A tyrosine stands at one end of an open stretch of β-sheet on holo-[acyl-carrier-protein] synthase from Bacillota, its ring beside a surface rich in valine, isoleucine, serine and threonine. That surface is the target of an 85-residue minibinder, which lays its third and fourth helices across the strands. Nobody has measured binding here: all structures and outcomes are computed predictions.

The target sequence: MMIQTGIDLIEVARIAKSMQKQRFMQHVFSPQEQEMFEKRGKNPQTVAVNFAAKEALSKALGTGIRGFALNEISLLRDEFGKPYFQLSGKILEIVQKNRYKLSVSVTHTKEYASAVVVCYGGIEP

The starting binder: MSIKEKIKKVVKESGRKEFDKMFKKDLKKEGVPKKLIKIGLKMIDKHMSNLKNLSEEHRKEILSLLGILMFEKLVKVAKEEAARN

Predicted starting complex, target first:
């Protein structure tokens, strides 16, 4: 079984500044994520957590991945508030082709947002 | 011994409680604020609790990888914050 991990830890203030730009929001977050942010009061900590999760997933999948948009990765919440990924485009193709399983965890404070992704399973050579 | 080798050894030979003690001690030595150390440990604990269906060997491998990555990230973030002040 293959195991790869990725993490990200970022300052919420950096994201709070960037989220004022419509282009940033449209290019980085999916429509489903943007709708979720609106329902949660556009909280910068939530946006920062979702950004960190995309970065963590990208790192977990490895350095050779190119030609995908960050909004192809959605971090959503289930009915119990647990985070999960919804993928499209190239990222979905990679995960499906390799039969990867993903585990994601997130947290934040006023000042920081962090995400951890574990990518495991896969096709053994 | 590098921090990478130290983390792998502690996880393999001792376990989670000794990892937590070493993690806190060595990050404090690097000048990492307690708040950041707590975030890192919380994230590791949260993620490890989601992996109970994996073998102990795989869980230890993941703990070592997360520990190394989180240690390096926390040091980097702490240095960047200090440079701003």
């Amino acid at each position: 079984m293959m195991i790869q991990t990725g993490i990200d830890l970022i300052e919420v203030a950096r994201i709070a500044k960037s989220m004022q730009k419509q282009r940033f929001m449209q290019h980085v977050f999916s429509p489903q994520e943007q709708e979720m942010f609106e329902k949660r009061g556009k909280n910068p900590q939530t946006v920062a957590v979702n950004f960190a999760a995309k970065e963590a997933l990208s790192k977990a999948l490895g350095t050779g991945i190119r030609g995908f948009a960050l909004n192809e990765i959605s971090l959503l919440r289930d009915e119990f508030g647990k985070p999960y990924f919804q993928l499209s485009g190239k990222i979905l193709e990679i995960v499906q082709k390799n039969r990867y399983k993903l585990s994601v965890s997130v947290t934040h404070t006023k000042e920081y947002a962090s995400a951890v992704v574990v990518c495991y399973g896969g096709i053994e050579p | 011994m590098s921090i990478k080798e130290k983390i792998k050894k502690v996880v393999k030979e001792s376990g989670r409680k000794e990892f937590d003690k070493m993690f806190k001690k060595d990050l404090k030595k690097e000048g990492v604020p307690k708040k950041l150390i707590k975030i890192g440990l919380k994230m590791i604990d949260k993620h490890m609790s989601n992996l109970k269906n994996l073998s102990e060997e795989h869980r230890k491998e993941i703990l070592s990888l997360l520990g190394i990555l989180m240690f390096e990230k926390l040091v980097k973030v702490a240095k960047e914050e200090a440079a701003r002040n």

Each variant is built from the best design so far and ranked against it. Edited residues are always the binder's, and edits carry forward only where noted.

The first variant changes isoleucine 62 to valine and leucine 66 to phenylalanine, both on helix 4. Ile62 rests on the target's Ile3 and Val118, and Leu66 on its Thr5 and Val116. With these edits, predicted affinity stays about where it was. Val62 keeps only Val118, and Phe66 only Val116. Both remain hydrophobic, which may be enough on this patch.

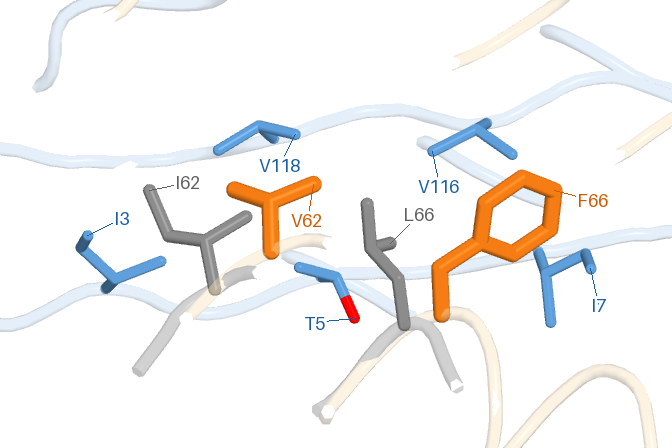
Isoleucine 62 to valine and leucine 66 to phenylalanine near target Ile3, Val116 and Val118, with old side chains gray, new ones orange and target residues blue. Here and below, any dashes link polar atoms that lie close in one sampled model; a bond that most other predictions lack is treated as absent in the text.

Next come methionine 43 to lysine and arginine 84 to lysine. Met43, on helix 3, lies across target residues Ser105 to Thr107 and Ser114 to Val116, while Arg84 forms a salt bridge with the target's Glu11. For this variant, the interface is predicted to bind worse. No reliable structure emerges, but burying a charge at 43 is a plausible cost.

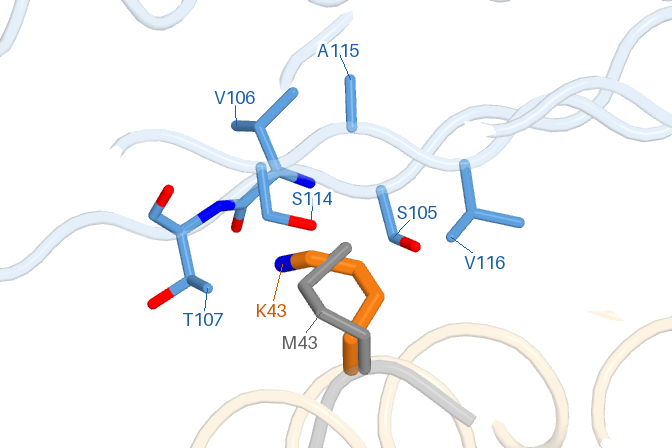
Methionine 43 to lysine beside target Ser105, Thr107 and Val116.

Another variant pairs asparagine 50 to glutamate with histidine 58 to aspartate. Asn50 hydrogen-bonds to the target's Ser105, and His58 leans on its Met1 and Ile3. Modelled binding is roughly preserved. The binder's placement is uncertain, so contacts cannot explain why the added charges are tolerated.

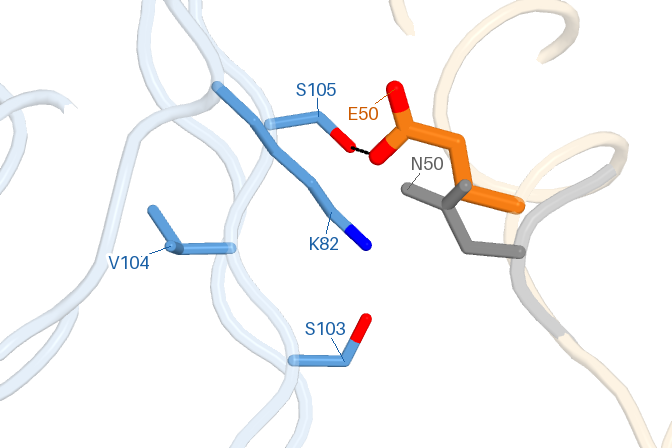
Asparagine 50 to glutamate near target Lys82, Ser103 and Ser105.

Lysine 73 to isoleucine comes with arginine 84 to histidine. Lys73 lies along the target's Ile7 and Leu9 and pairs with its Asp8, as Arg84 does with Glu11. With these edits, the binder is expected to hold the target less firmly. The geometry is unresolved, though giving up positive charges that face acidic residues would plausibly hurt.

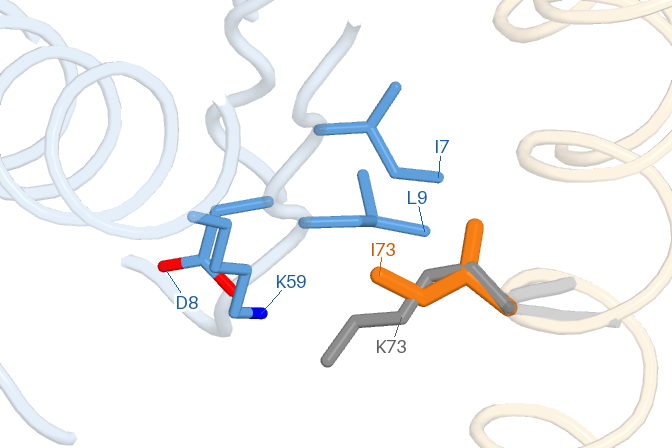
Lysine 73 to isoleucine, overlaid on the earlier design's pose, near target Ile7, Asp8 and Leu9.

Isoleucine 39 to valine is combined with leucine 66 to phenylalanine. Ile39 touches the target's Thr109 and Tyr112, the tyrosine at the end of the site, and Leu66 its Thr5 and Val116. Computed binding strength seems level with the best design so far. Val39 retains Tyr112 and Phe66 retains Val116, again suggesting some latitude among hydrophobic shapes.

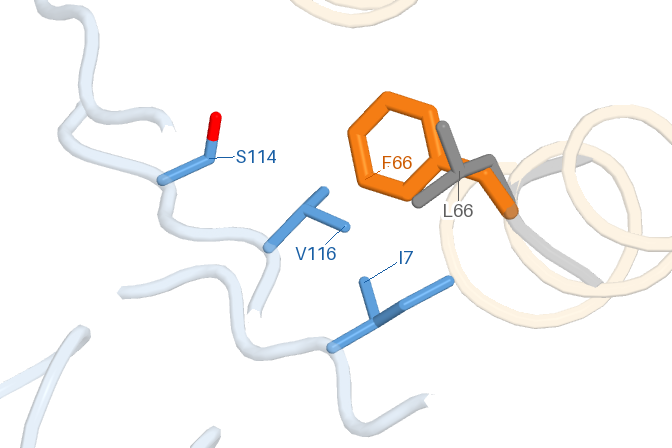
Leucine 66 to phenylalanine near target Ile7, Ser114 and Val116, with the old binder overlaid on the new pose.

On helix 3, a variant changes lysine 35 to glutamate and histidine 47 to glutamate. Lys35 has no lasting partner, while His47 hydrogen-bonds to the target's Ser103 and Ser105 amid several valines. This variant is a stronger predicted binder, and both edits carry forward. Glu47 keeps the serine bonds, and Glu35 reaches target Tyr112 despite the like charge of nearby Glu111. The binder's Asn50 gains a bond to the backbone of target Val104, and its Leu51 meets target Val118. A carboxylate accepts hydrogen bonds well from serines, which may help, though this pair alone cannot assign credit.

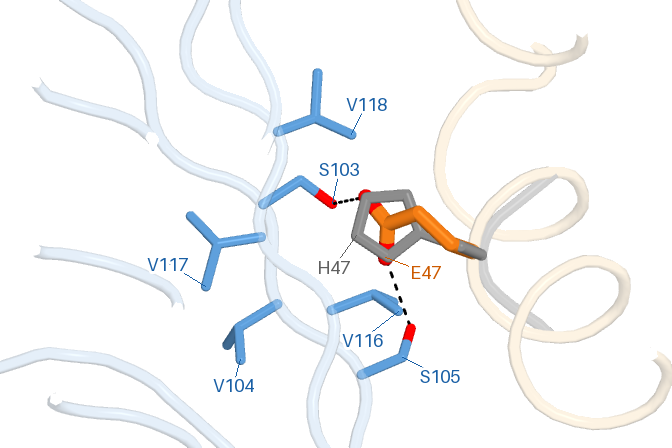
Histidine 47 to glutamate beside target Ser103, Ser105 and Val118.

Serine 49 to lysine arrives with leucine 65 to histidine. Ser49 makes no consistent contact, and Leu65 sits on the target's Thr5. Predicted affinity rises sharply, making this the best design so far. Lys49 still has no regular partner, while His65 spans target Ile3 and Thr5, and the binder's Leu51 picks up target Ser103. A polar ring may suit the mix of hydrocarbon and hydroxyl here, although Lys49 could contribute indirectly.

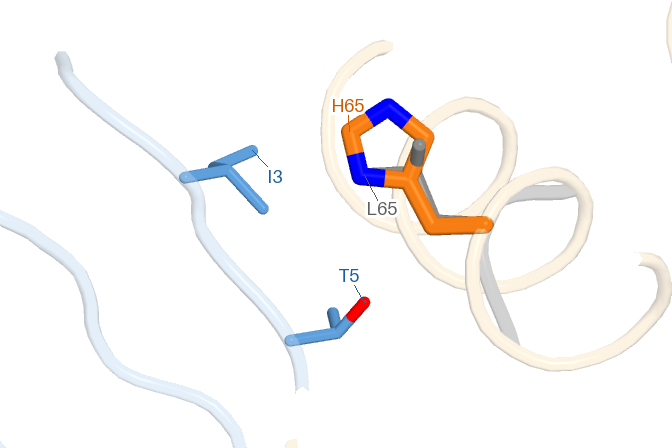
Leucine 65 to histidine next to target Ile3 and Thr5.

The next edits are glutamate 47 to histidine and methionine 70 to phenylalanine. Glu47 bonds to the target's Ser103 and Ser105, and Met70 touches its Ile7. The modelled interface binds far worse. His47 keeps the serine bonds and Phe70 adds target Val116, but the binder's Asn50 loses its backbone bond, and its Leu36 and Leu51 slip off target Leu9 and Ser103. Either ring may disturb how the helices sit.

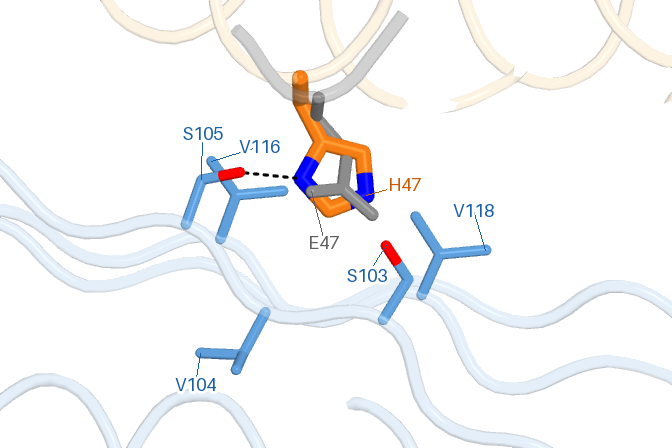
Glutamate 47 to histidine among target Ser103, Val104 and Ser105.

Leucine 54 to lysine is paired with leucine 74 to arginine. Leu54, in the loop between the helices, covers the target's Met1 and Tyr120, while Leu74 only grazes its Leu9. Predicted binding is greatly diminished. There is no dependable structure to inspect, but trading hydrophobic cover for charge is a likely reason.

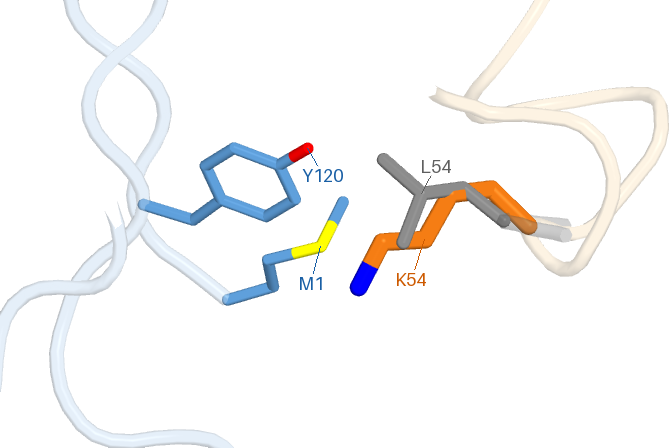
Leucine 54 to lysine by target Met1 and Tyr120.

Now take glutamate 47 to phenylalanine with arginine 84 to lysine, altering the partners of the target's Ser103, Ser105 and Glu11. With these edits, the binder is expected to hold on much less firmly. Its position is unsettled, but phenylalanine has no polar group to offer the serines, and the shorter lysine may add to the cost.

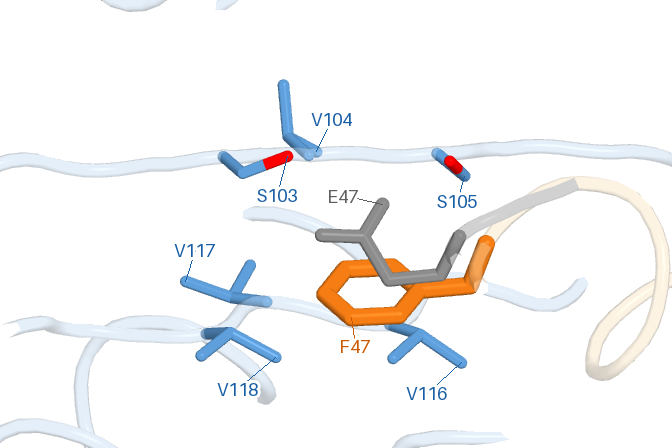
Glutamate 47 to phenylalanine near target Ser103, Ser105 and Val116.

Isoleucine 39 to alanine and histidine 65 to serine shrink side chains at opposite ends of the site. Ile39 meets the target's Thr109 and Tyr112, and His65 its Ile3 and Thr5. Computed binding strength is far below that of the best design so far. Ala39 falls out of steady contact, and Ser65 hydrogen-bonds to Thr5 but loses Ile3. The binder's Glu35 and Leu36 also shed contacts, so the new bond probably cannot repay the lost packing.

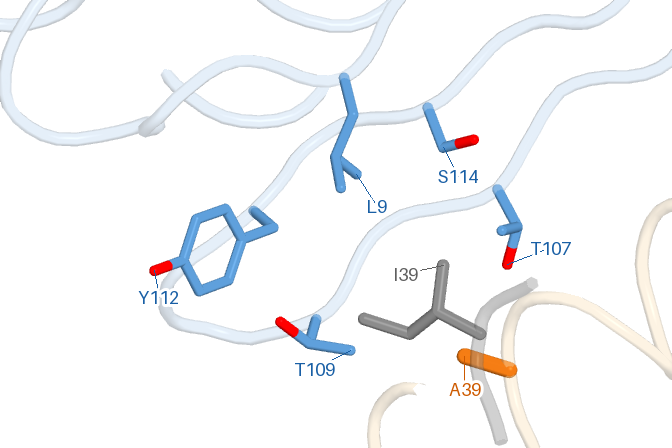
Isoleucine 39 to alanine near target Thr107, Thr109 and Tyr112.

Glutamate 35 to lysine goes with histidine 58 to aspartate. Glu35 lies against the target's Tyr112 near Glu111, and His58 against its Met1 and Ile3. This variant is predicted to be about as effective a binder. Lys35 trades the tyrosine contact for a salt bridge to Glu111, and Asp58 keeps the same neighbors. Both positions seem to be forgiving edges.

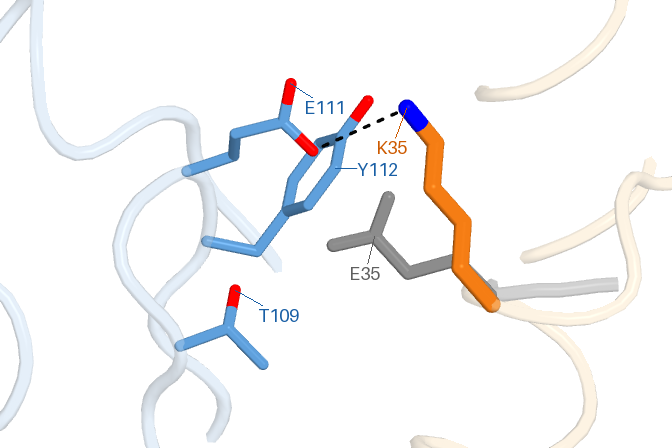
Glutamate 35 to lysine near target Thr109, Glu111 and Tyr112.

Leucine 51 to glutamine is tried with histidine 65 to arginine. Leu51 nestles against the target's Ser103, Val118 and Tyr120, and His65 against its Ile3 and Thr5. With this pair, affinity is expected to decrease. Arg65 keeps the histidine's partners, but Gln51 only brushes the leucine's, and the binder's Asn50 shifts its bond from target Val104 to Ser103. Looser hydrophobic packing at 51 may be part of the cause.

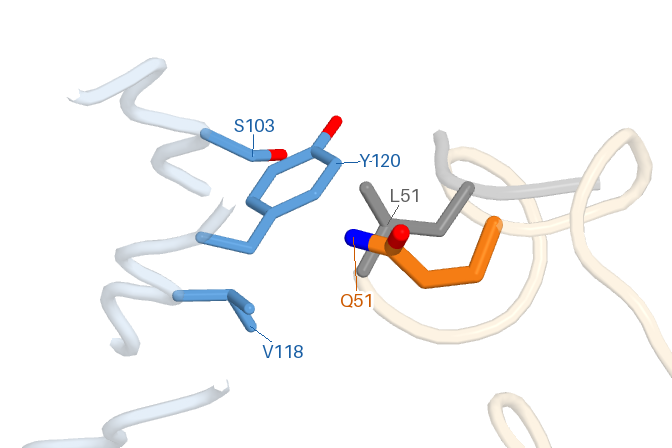
Leucine 51 to glutamine beside target Ser103, Val118 and Tyr120.

Another pairing is leucine 54 to aspartate and leucine 66 to proline. Leu54 contacts the target's Met1 and Tyr120, and Leu66 its Thr5, Val116 and Val118. The interface is predicted to bind far worse, with no clear arrangement of the chains. Proline could disrupt helix 4, and aspartate is a poor chemical match for a greasy patch.

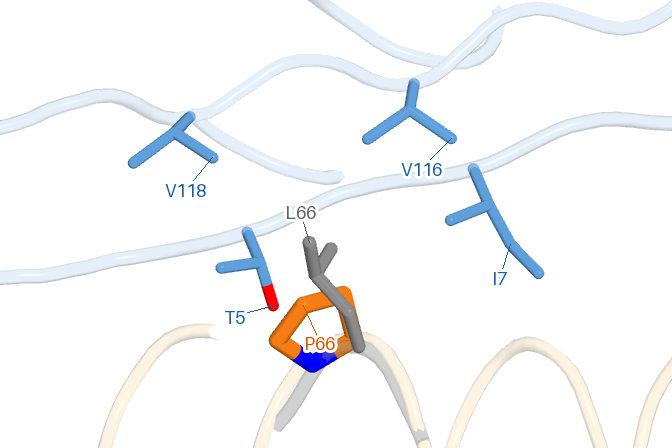
Leucine 66 to proline, overlaid on the earlier design's pose, near target Thr5, Val116 and Val118.

Lysine 73 to tyrosine stands alone. The lysine lies over the target's Ile7 and Leu9 and pairs with its Asp8, though target Lys59 is close by. Modelled binding is sharply diminished. Tyr73 keeps the packing and bonds to the backbone of Leu9, but the salt bridge is gone, and the binder's Leu36, Ile39 and Met43 lose contacts. As isoleucine hinted, a positive charge probably matters here.

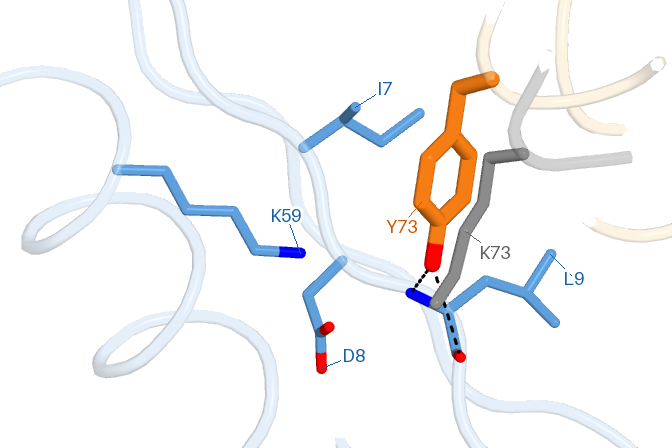
Lysine 73 to tyrosine among target Ile7, Asp8, Leu9 and Lys59.

Leucine 66 to arginine changes a residue seated on the target's Thr5, Val116 and Val118. With this edit, the binder is predicted to grip far less firmly. It cannot be placed with confidence, but since variants with phenylalanine fare acceptably, buried charge is a likelier problem than size alone.

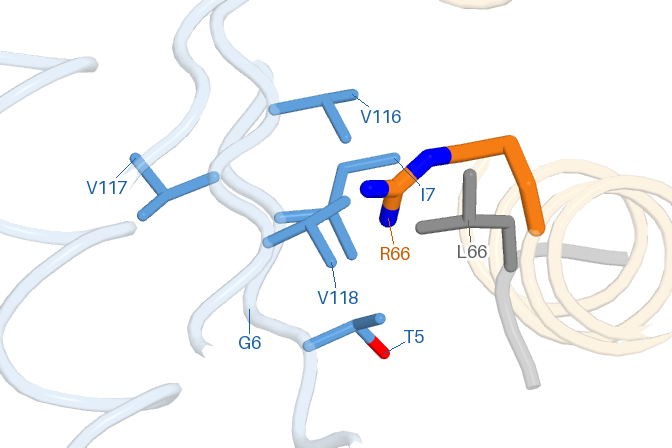
Leucine 66 to arginine near target Thr5, Ile7, Val116 and Val118.

Glutamate 61 to tryptophan replaces a side chain that touches the target's Ile3. Computed binding strength seems lower than for the best design so far. Trp61 still meets only Ile3, while the binder's His65 loses target Thr5 and its Leu66 loses target Val118. The bulky ring may unseat its neighbors along the helix.

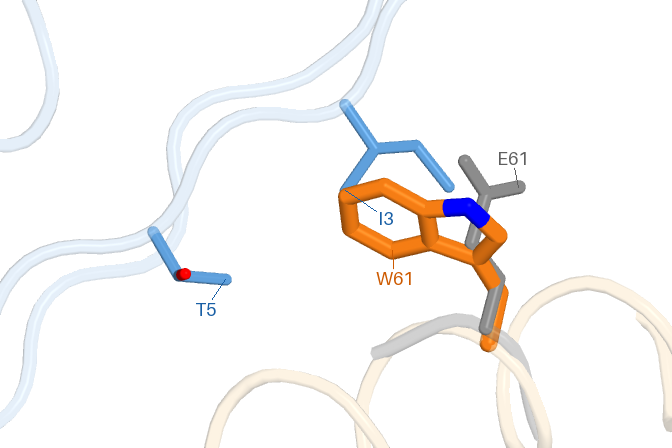
Glutamate 61 to tryptophan by target Ile3 and Thr5.

Glutamate 35 to lysine now appears by itself, at the spot beside the target's Tyr112 and Glu111. The variant is predicted to bind about equally well. The salt bridge to Glu111 forms again, perhaps worth little because water competes for it. Since undoing this edit makes so little difference, Glu47 probably supplies the gain seen when the two arrive together.

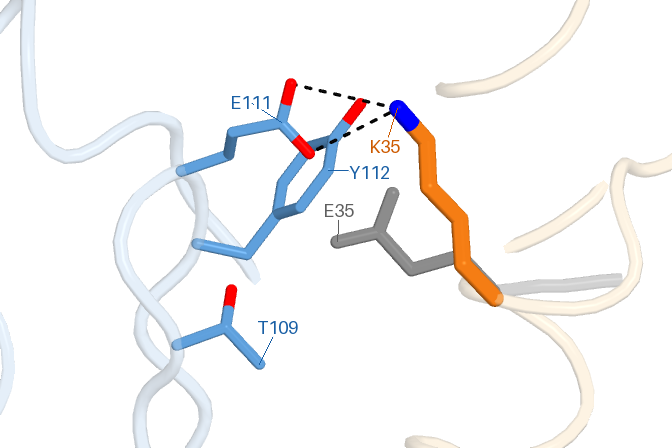
Glutamate 35 to lysine beside target Glu111 and Tyr112.

Methionine 43 to valine shortens the side chain lying across target residues Ser105 to Thr107 and Ser114 to Val116. With this edit, predicted affinity increases, and the valine is kept. Val43 touches the same residues, while the binder's Glu47 gains contact with target Val104 and a bond to the backbone of Ser105, although its Leu51 and Leu66 give up some packing. A compact, less flexible side chain may let helix 3 settle better onto the sheet.

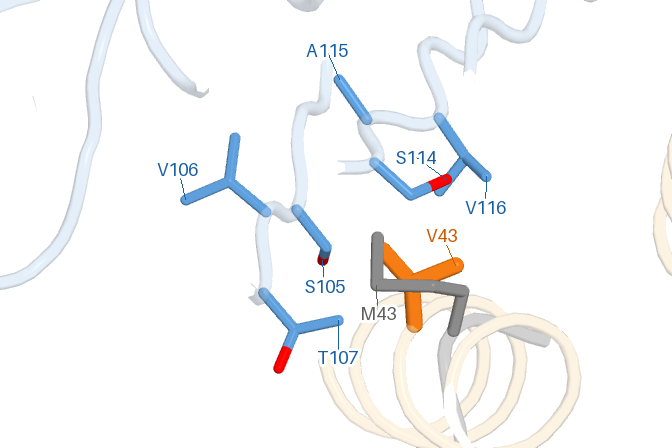
Methionine 43 to valine over target Ser105, Thr107, Ser114 and Val116.

That variant is the best overall, with predicted binding far stronger than the start's. It carries lysine 35 to glutamate, methionine 43 to valine, histidine 47 to glutamate, serine 49 to lysine and leucine 65 to histidine.

Its sequence: MSIKEKIKKVVKESGRKEFDKMFKKDLKKEGVPKELIKIGLKVIDKEMKNLKNLSEEHRKEILSHLGILMFEKLVKVAKEEAARN

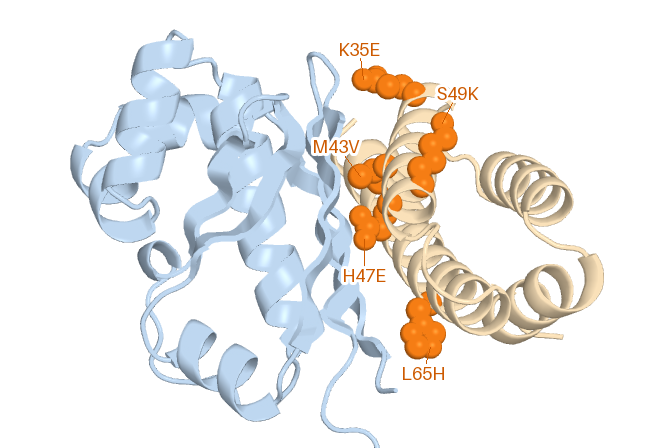
The final complex, with the target pale blue, the binder pale orange and side chains that differ from the start as orange spheres.

Against this target, the predictions favor a hydrophobic face with well-placed polar partners. On helix 3, that means a compact valine at 43, a branched hydrophobic residue at 39 against target Tyr112, and Glu47 and Asn50 bonding to the target strand from Ser103 to Ser105. The binder's Leu51 and Leu54 cover the patch around target Tyr120.

On helix 4, they favor leucine or phenylalanine at 66, lysine at 73 and, on evidence from paired edits only, histidine at 65 and arginine at 84 opposite target Glu11. The reason for lysine remains tentative, since its salt bridge to target Asp8 is absent from the final model. Binder positions 35 and 58 appear to leave room for choice. The things to avoid are charge in the hydrophobic face, proline within the helix, tryptophan at 61, and side chains trimmed so far that they no longer reach the sheet.